The target is a DUF4258 domain-containing protein from the Microgenomates group.

Target sequence: MIIFSDHALEQNKKRKIPKKRIIETVRNPEEILDSFKGRKLTRKQFGNKILEVVTTAEGLNTIIITQYYLGGDYESKIRQKN

Starting minibinder: MSTLEKVEEAIANNPSFVVEAPGGYRFYVSVQDGVARVKITRNGEVLREYEWKDKDDLEYLKAMAIRAVRDFLKEQQ

Predicted complex (target, then binder):
């Protein structure tokens, strides 16, 4: 069973990602990565954006902790030396 | 313990830390006050510098910091 945490619902007030996309990403991810504290990162592309959903397992339940679209904002702010 | 595992362990409970790796690499990571920063150096030279802001979503900030480290380490393979 997939359950939205209170934190995920609160963050989605500002992000307004359709719950259908969030659930689809958890059910049919295109990529899954491990993260800290036993978290999973699940990813799926929608148009030109990649949705990432952070989950944790609680028994038979999958708990959605947060969700957001990925962008290029993790690139260096300082010009890279080549 | 791998470099990435050290970052993952440290980021869980520490708002700011440094992880050293073979080859003179250092990973300076902070996730606090609504800001995540990652700086990667080799022998004192800055190779990468990242910043993310989100006042309310610590989980997002930690995920972005780990992603930057993971992607950099993958590039070195």
């Amino acid at each position: 069973m997939i359950i939205f945490s209170d934190h995920a619902l609160e963050q989605n007030k500002k992000r307004k990602i359709p719950k259908k996309r969030i659930i689809e990403t958890v059910r049919n991810p295109e990529e899954i990565l491990d993260s800290f504290k036993g978290r999973k990162l699940t990813r799926k592309q929608f148009g030109n954006k990649i949705l990432e959903v952070v989950t944790t397992a609680e028994g038979l339940n999958t708990i959605i902790i947060t969700q957001y679209y990925l962008g290029g904002d993790y690139e260096s702010k300082i010009r890279q030396k080549n | 313990m791998s470099t990435l595992e050290k970052v993952e362990e440290a980021i869980a409970n520490n708002p700011s830390f440094v992880v050293e790796a073979p080859g003179g690499y250092r990973f300076y990571v902070s996730v606090q006050d609504g800001v995540a920063r990652v700086k990667i150096t080799r022998n004192g030279e800055v190779l990468r510098e990242y910043e993310w802001k989100d006042k309310d979503d610590l989980e997002y900030l930690k995920a972005m910091a780990i992603r930057a480290v993971r992607d950099f380490l993958k590039e070195q393979q």

Every structure and outcome here reflects how a prediction model sees the interface; none was measured at the bench.

## E49→A in strand 4

The substitution E49→A ranks about level with the starting design, which remains the parent. The binder's glutamate rests against target I78, whereas the alanine makes a main-chain hydrogen bond with target R79. Elsewhere, binder R67 stops packing against target Y74. These changes seem to balance, so the glutamate side chain is probably dispensable.

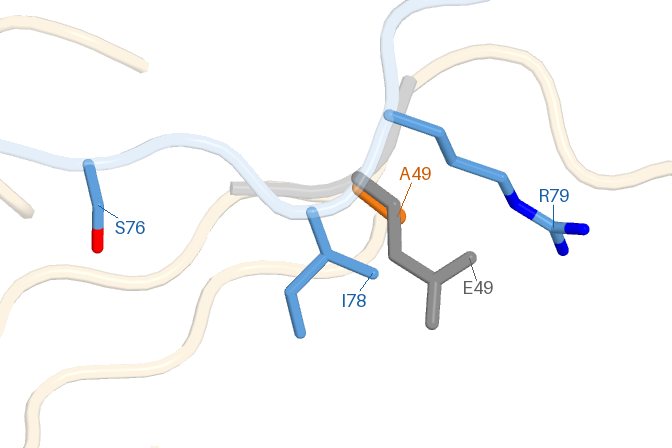
E49→A beside target S76, I78 and R79, with the old side chain in gray, the new one in orange and target residues in blue. The close-ups each come from a single predicted structure, whose polar contacts are dashed; the text follows the consensus of the predictions, so the two can differ.

## E45→D in strand 4

Shortening the acid with E45→D leaves the ranking essentially unchanged, and the parent is kept. The glutamate only grazes target K81, and the aspartate has no consistent partner, so there appears to be little at stake here.

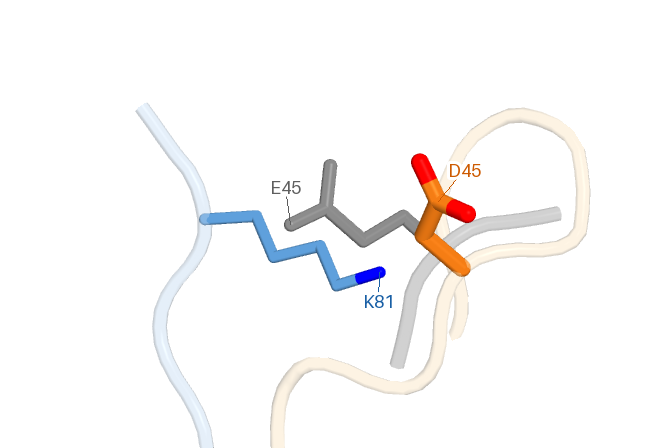
E45→D, shown with target K81.

## E51→N in strand 4

The E51→N variant ranks about the same as the parent and is not carried forward. Acid and amide alike just brush target K77, which suggests that the charge contributes little despite the nearby lysine. Binder R67 again loses its packing against target Y74 at no evident cost.

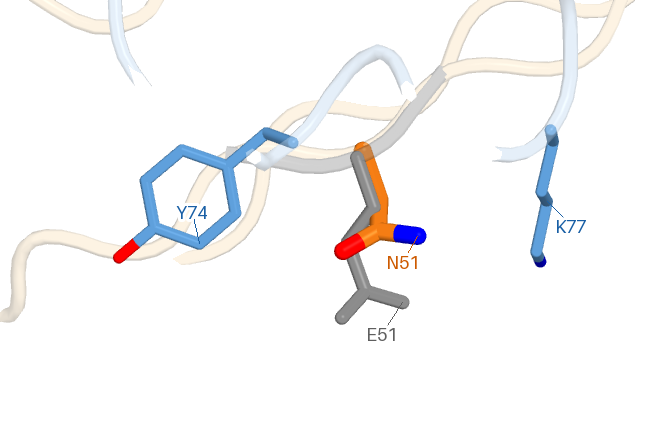
E51→N near target Y74 and K77.

## Y50→T in strand 4

With Y50→T, the design is predicted to bind much more tightly, and it becomes the new parent. The binder's tyrosine lies against target Y74, while the threonine meets target I78 instead. Along the same strand, binder L47 gains a main-chain hydrogen bond with target K81. Threonine is small, β-branched and well suited to a sheet, so it plausibly lets the binder's strand pair more closely with the target's than the bulky ring allows.

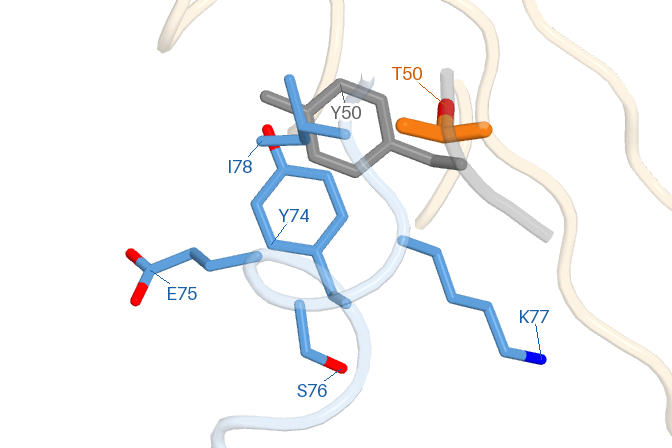
Y50→T alongside the target stretch from Y74 to I78.

## A68→M in helix 2

A68→M ranks far lower than the new parent, so alanine stays. The binder's methyl group makes only glancing contact with target Y74, and methionine finds no lasting contact at all. So small a loss does not explain the drop, though the longer side chain may be hard to accommodate.

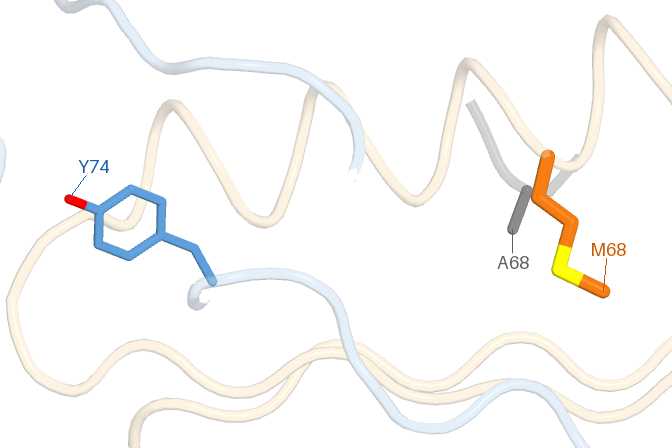
A68→M, shown with target Y74.

## I11→F in helix 1

Predicted binding is much weaker with I11→F, and the variant is dropped. Isoleucine sits against target F36, but phenylalanine does not keep that contact. Binder A12 also leaves target K37, and the hydrogen bond between binder L47 and target K81 disappears. Two aromatic rings need the right geometry to pair, and here the new one may instead shift the binder on the target.

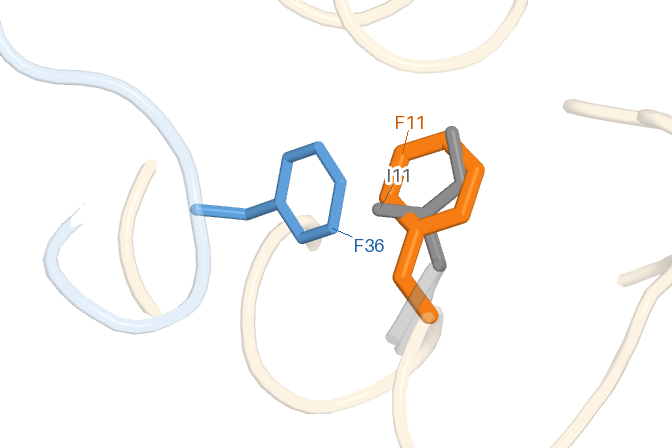
I11→F next to target F36.

## A12→Y in helix 1

The A12→Y variant ranks far lower and is set aside. Tyrosine keeps alanine's contact with target K37 and adds one with target F36, while binder R70 loses its packing against target L33. The extra local contact may come at the price of disturbing how helix 2 sits.

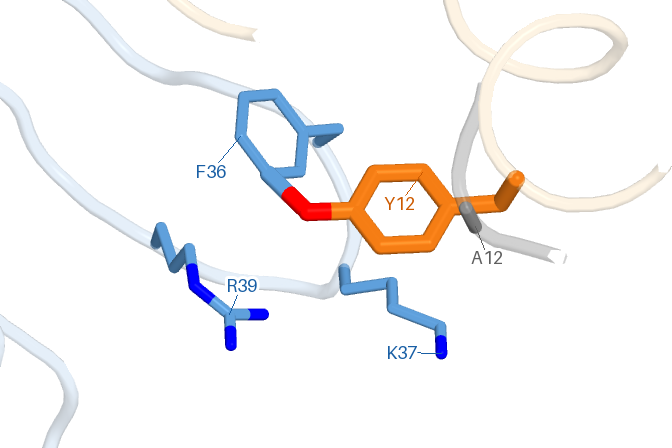
A12→Y with target F36, K37 and R39.

## K62→R in helix 2

K62→R is predicted to bind more weakly, so the parent keeps lysine. Both side chains lie against target F36, but arginine brings its positive charge close to target K37 and R39. Binder E8 and I11 lose their contacts with F36 as binder A12 gains one, and binder R70 loses its hydrogen bond to the backbone of target D34. Repulsion and a rearrangement around the ring are the likely costs.

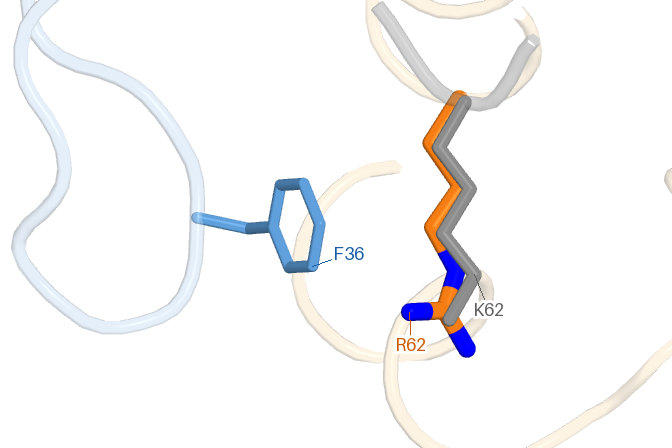
K62→R beside target F36.

## R67→E in helix 2

Reversing the charge with R67→E ranks lower, and the parent stands. The binder's arginine is close to the like charge of target R43, but it also rests against target L70 and Y74. Glutamate trades those contacts for a salt bridge with R43 and packing against target L41, and binder R70 is no longer near R43 either. The electrostatics look better, so the arginine's packing is presumably worth more than the new ion pair.

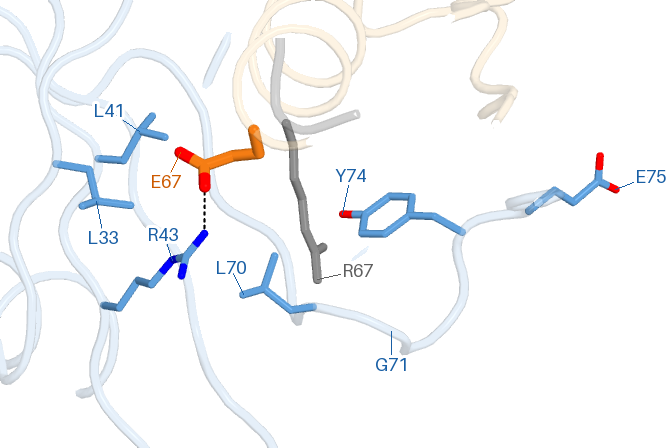
R67→E among target residues including L41, R43, L70 and Y74.

## R67→Q in helix 2

R67→Q ranks far lower and is also discarded. The variant cannot be placed reliably on the target, so its contacts are unknown. One reading that fits both substitutions is that the shorter side chains give up arginine's reach to target L70 and Y74, and neutral glutamine lacks even a salt bridge in compensation.

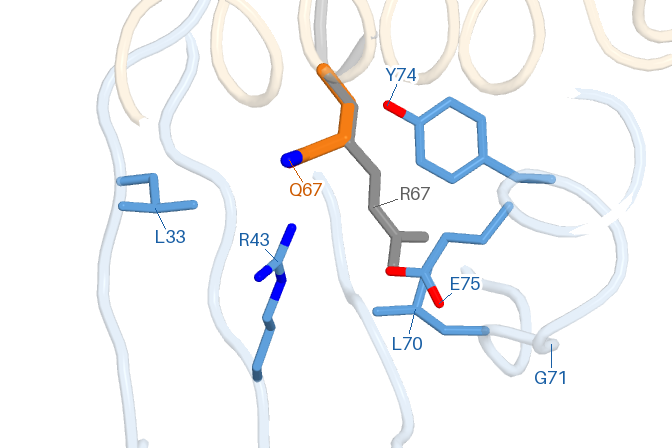
R67→Q laid onto the parent's pose, with target residues including R43, L70 and Y74.

## D57→S in the loop before helix 2

The D57→S variant is predicted to bind much more weakly, and aspartate is retained. In the parent, this residue hydrogen-bonds to target H7 and T66, nestles against target Q11 and forms a salt bridge with target R15. The serine variant has no dependable binding geometry, probably because a short, neutral hydroxyl cannot sustain a network built around a carboxylate.

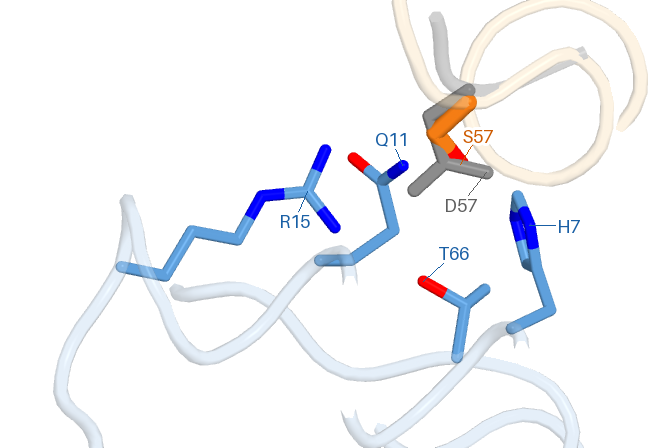
D57→S superimposed on the parent's pose, with target H7, Q11, R15 and T66.

## A68→W in helix 2

With A68→W, the design ranks far lower and goes no further. Tryptophan reaches target I78, where alanine only skims target Y74, but the main-chain bond from binder L47 to target K81 is lost. Since methionine also fares badly, the position seems to have little room for bulk, and the indole may push the paired strands apart.

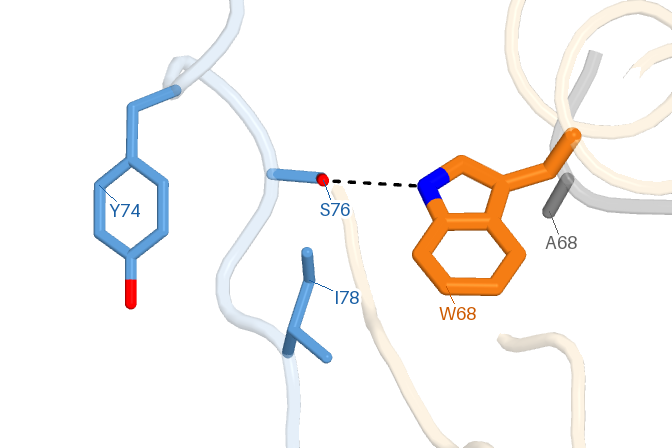
A68→W near target Y74, S76 and I78.

## I66→Y in helix 2

I66→Y gives much weaker predicted binding, leaving the parent in place. Isoleucine leans on target F36, whereas tyrosine contacts target S35. Binder E59 picks up target H7, but binder L47 loses its bond to target K81, and binder T50 and D57 no longer pack against target I78 and T66, respectively. Losses this widespread suggest that the larger ring changes the seating of the whole binder.

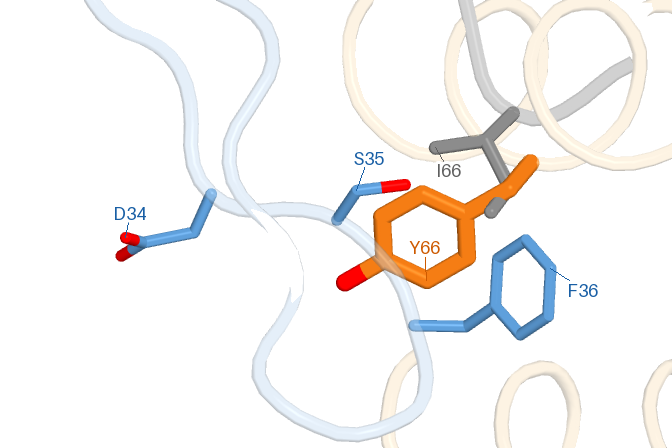
I66→Y beside target D34, S35 and F36.

## L47→G in strand 4

The L47→G variant ranks far lower, so leucine remains. The main-chain hydrogen bond with target K81 survives, and the contacts therefore do not account for the result. Glycine is flexible and a poor strand former, so the cost may lie in the binder's own fold.

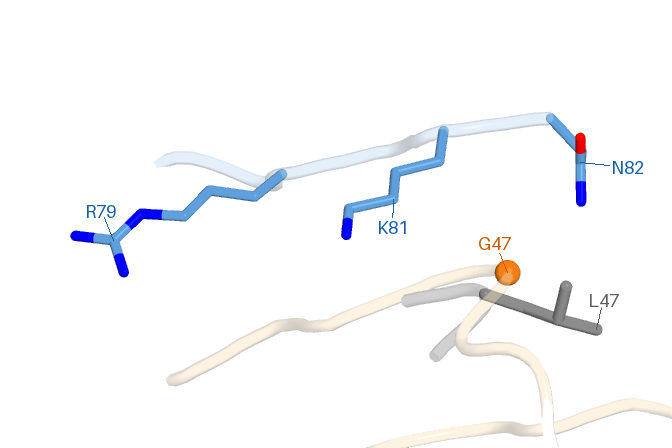
L47→G with target R79, K81 and N82.

## A63→G in helix 2

Removing a methyl group with A63→G ranks far lower, and the substitution is not kept. Alanine only lightly touches target L41 and Y68, yet the glycine variant cannot be positioned with confidence. Glycine may loosen the binder's helix and leave unfilled space against the target's sheet.

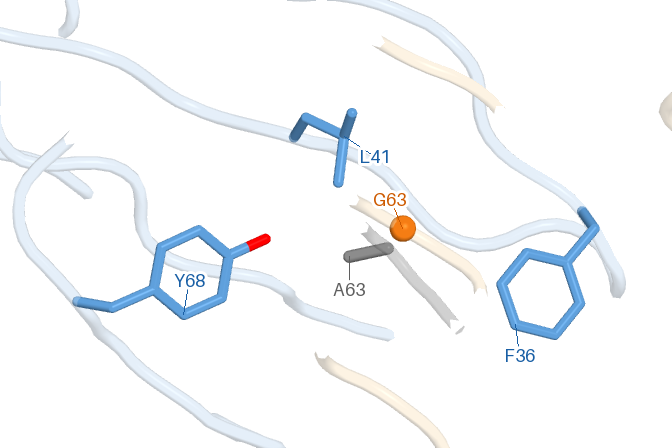
A63→G near target F36, L41 and Y68.

## E59→Y in helix 2

E59→Y is predicted to bind more weakly than the parent, which is unchanged. Glutamate forms a salt bridge with target R39 and rests against target I65. Tyrosine touches both, along with target H7 and F36, but cannot make the ion pair. Binder E8 also loses target F36, binder L47 its bond to target K81, and binder D56 its salt bridge with target K14. Broader packing apparently does not repay these losses.

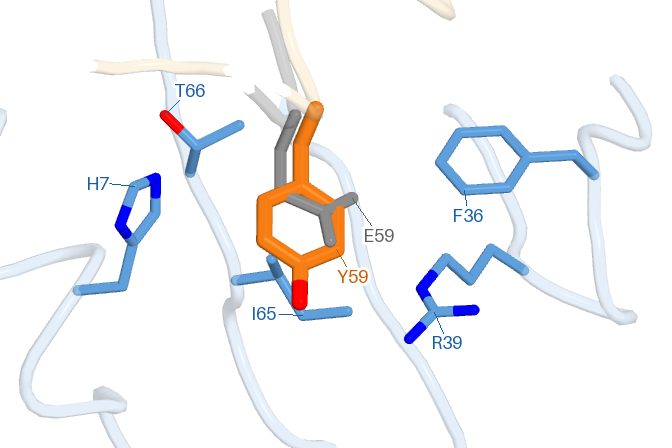
E59→Y among target H7, F36, R39, I65 and T66.

## E59→N in helix 2

The ranking is far lower with E59→N, so glutamate stays. No trustworthy arrangement of the complex emerges. Like tyrosine, asparagine lacks the charge to pair with target R39, and it offers much less surface in exchange, which could explain its steeper fall.

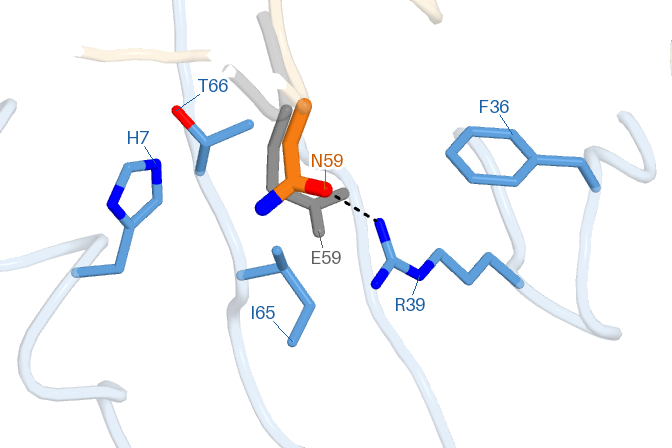
E59→N with target H7, F36, R39, I65 and T66.

## D57→E in the loop before helix 2

Lengthening the acid with D57→E is predicted to weaken binding greatly, and the variant is dropped. Its placement is too uncertain for contacts to be read. Taken with the serine result, this suggests that the site formed by target H7, Q11, R15 and T66 needs a carboxylate held at just the distance aspartate provides.

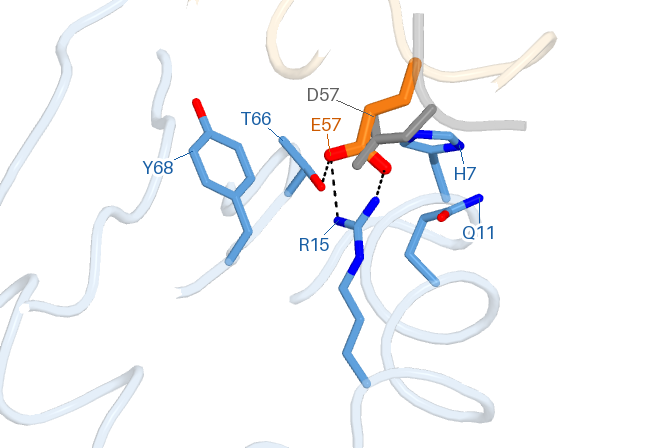
D57→E overlaid on the parent's pose, with target H7, Q11, R15, T66 and Y68.

## A63→N in helix 2

A63→N ranks far higher than the parent and is carried forward. Where alanine merely brushes target L41 and Y68, asparagine settles against L41 and hydrogen-bonds to target S35. Binder E59 also gains contact with target F36. Read alongside the glycine variant, this points to an underfilled space, which a modest polar side chain can occupy while finding a hydrogen-bond partner.

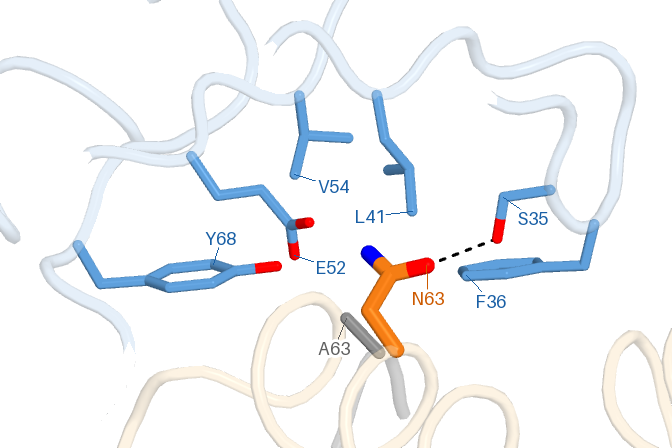
A63→N among target S35, F36, L41, E52, V54 and Y68.

## The resulting design

The best design overall is Y50→T/A63→N. It ranks far higher than the starting minibinder, and its interface is predicted with confidence.

Final sequence: MSTLEKVEEAIANNPSFVVEAPGGYRFYVSVQDGVARVKITRNGEVLRETEWKDKDDLEYLKNMAIRAVRDFLKEQQ

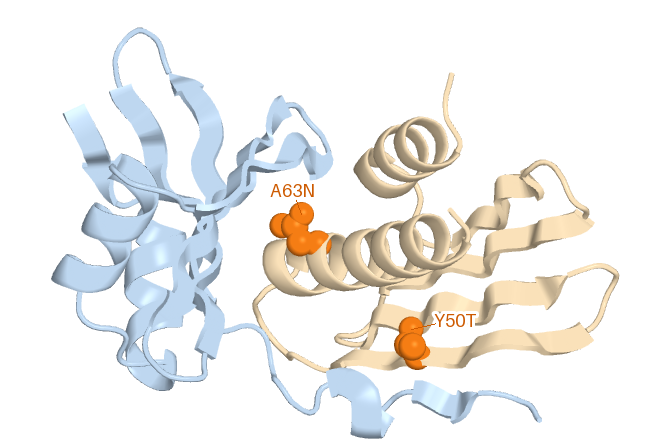
The final complex, with the target in pale blue, the binder in pale orange and the side chains changed by Y50→T/A63→N as orange spheres.

## What this target wants from a binder

The predictions favor acidic side chains facing the target's K14, R15 and R39. Binder D54 and D56 supply salt bridges from the loop, and D57 appears to need both its charge and its length. At binder position 59, glutamate is preferred over either neutral replacement.

Around target F36, they favor the existing cluster of binder E8, I11, K62 and I66, with a small A12 alongside. Nearby, binder position 63 does best with an asparagine that reaches target S35 and L41. Binder Y60 and M64 cover target Y68, and the long R67 reaches target L70, outranking glutamate and glutamine despite the neighboring positive charge.

In the binder's strand 4, a compact threonine at 50 is favored against target I78, with the backbone of binder E49 paired to target R79. Leucine is best left at binder position 47, while 45, 49 and 51 tolerate the substitutions tried.

The predictions argue against aromatic rings at binder positions 11, 12 and 66, bulk at 68, arginine at 62, and glycine at 47 or 63. On this target, a new local contact tends to help only when the rest of the interface stays in place.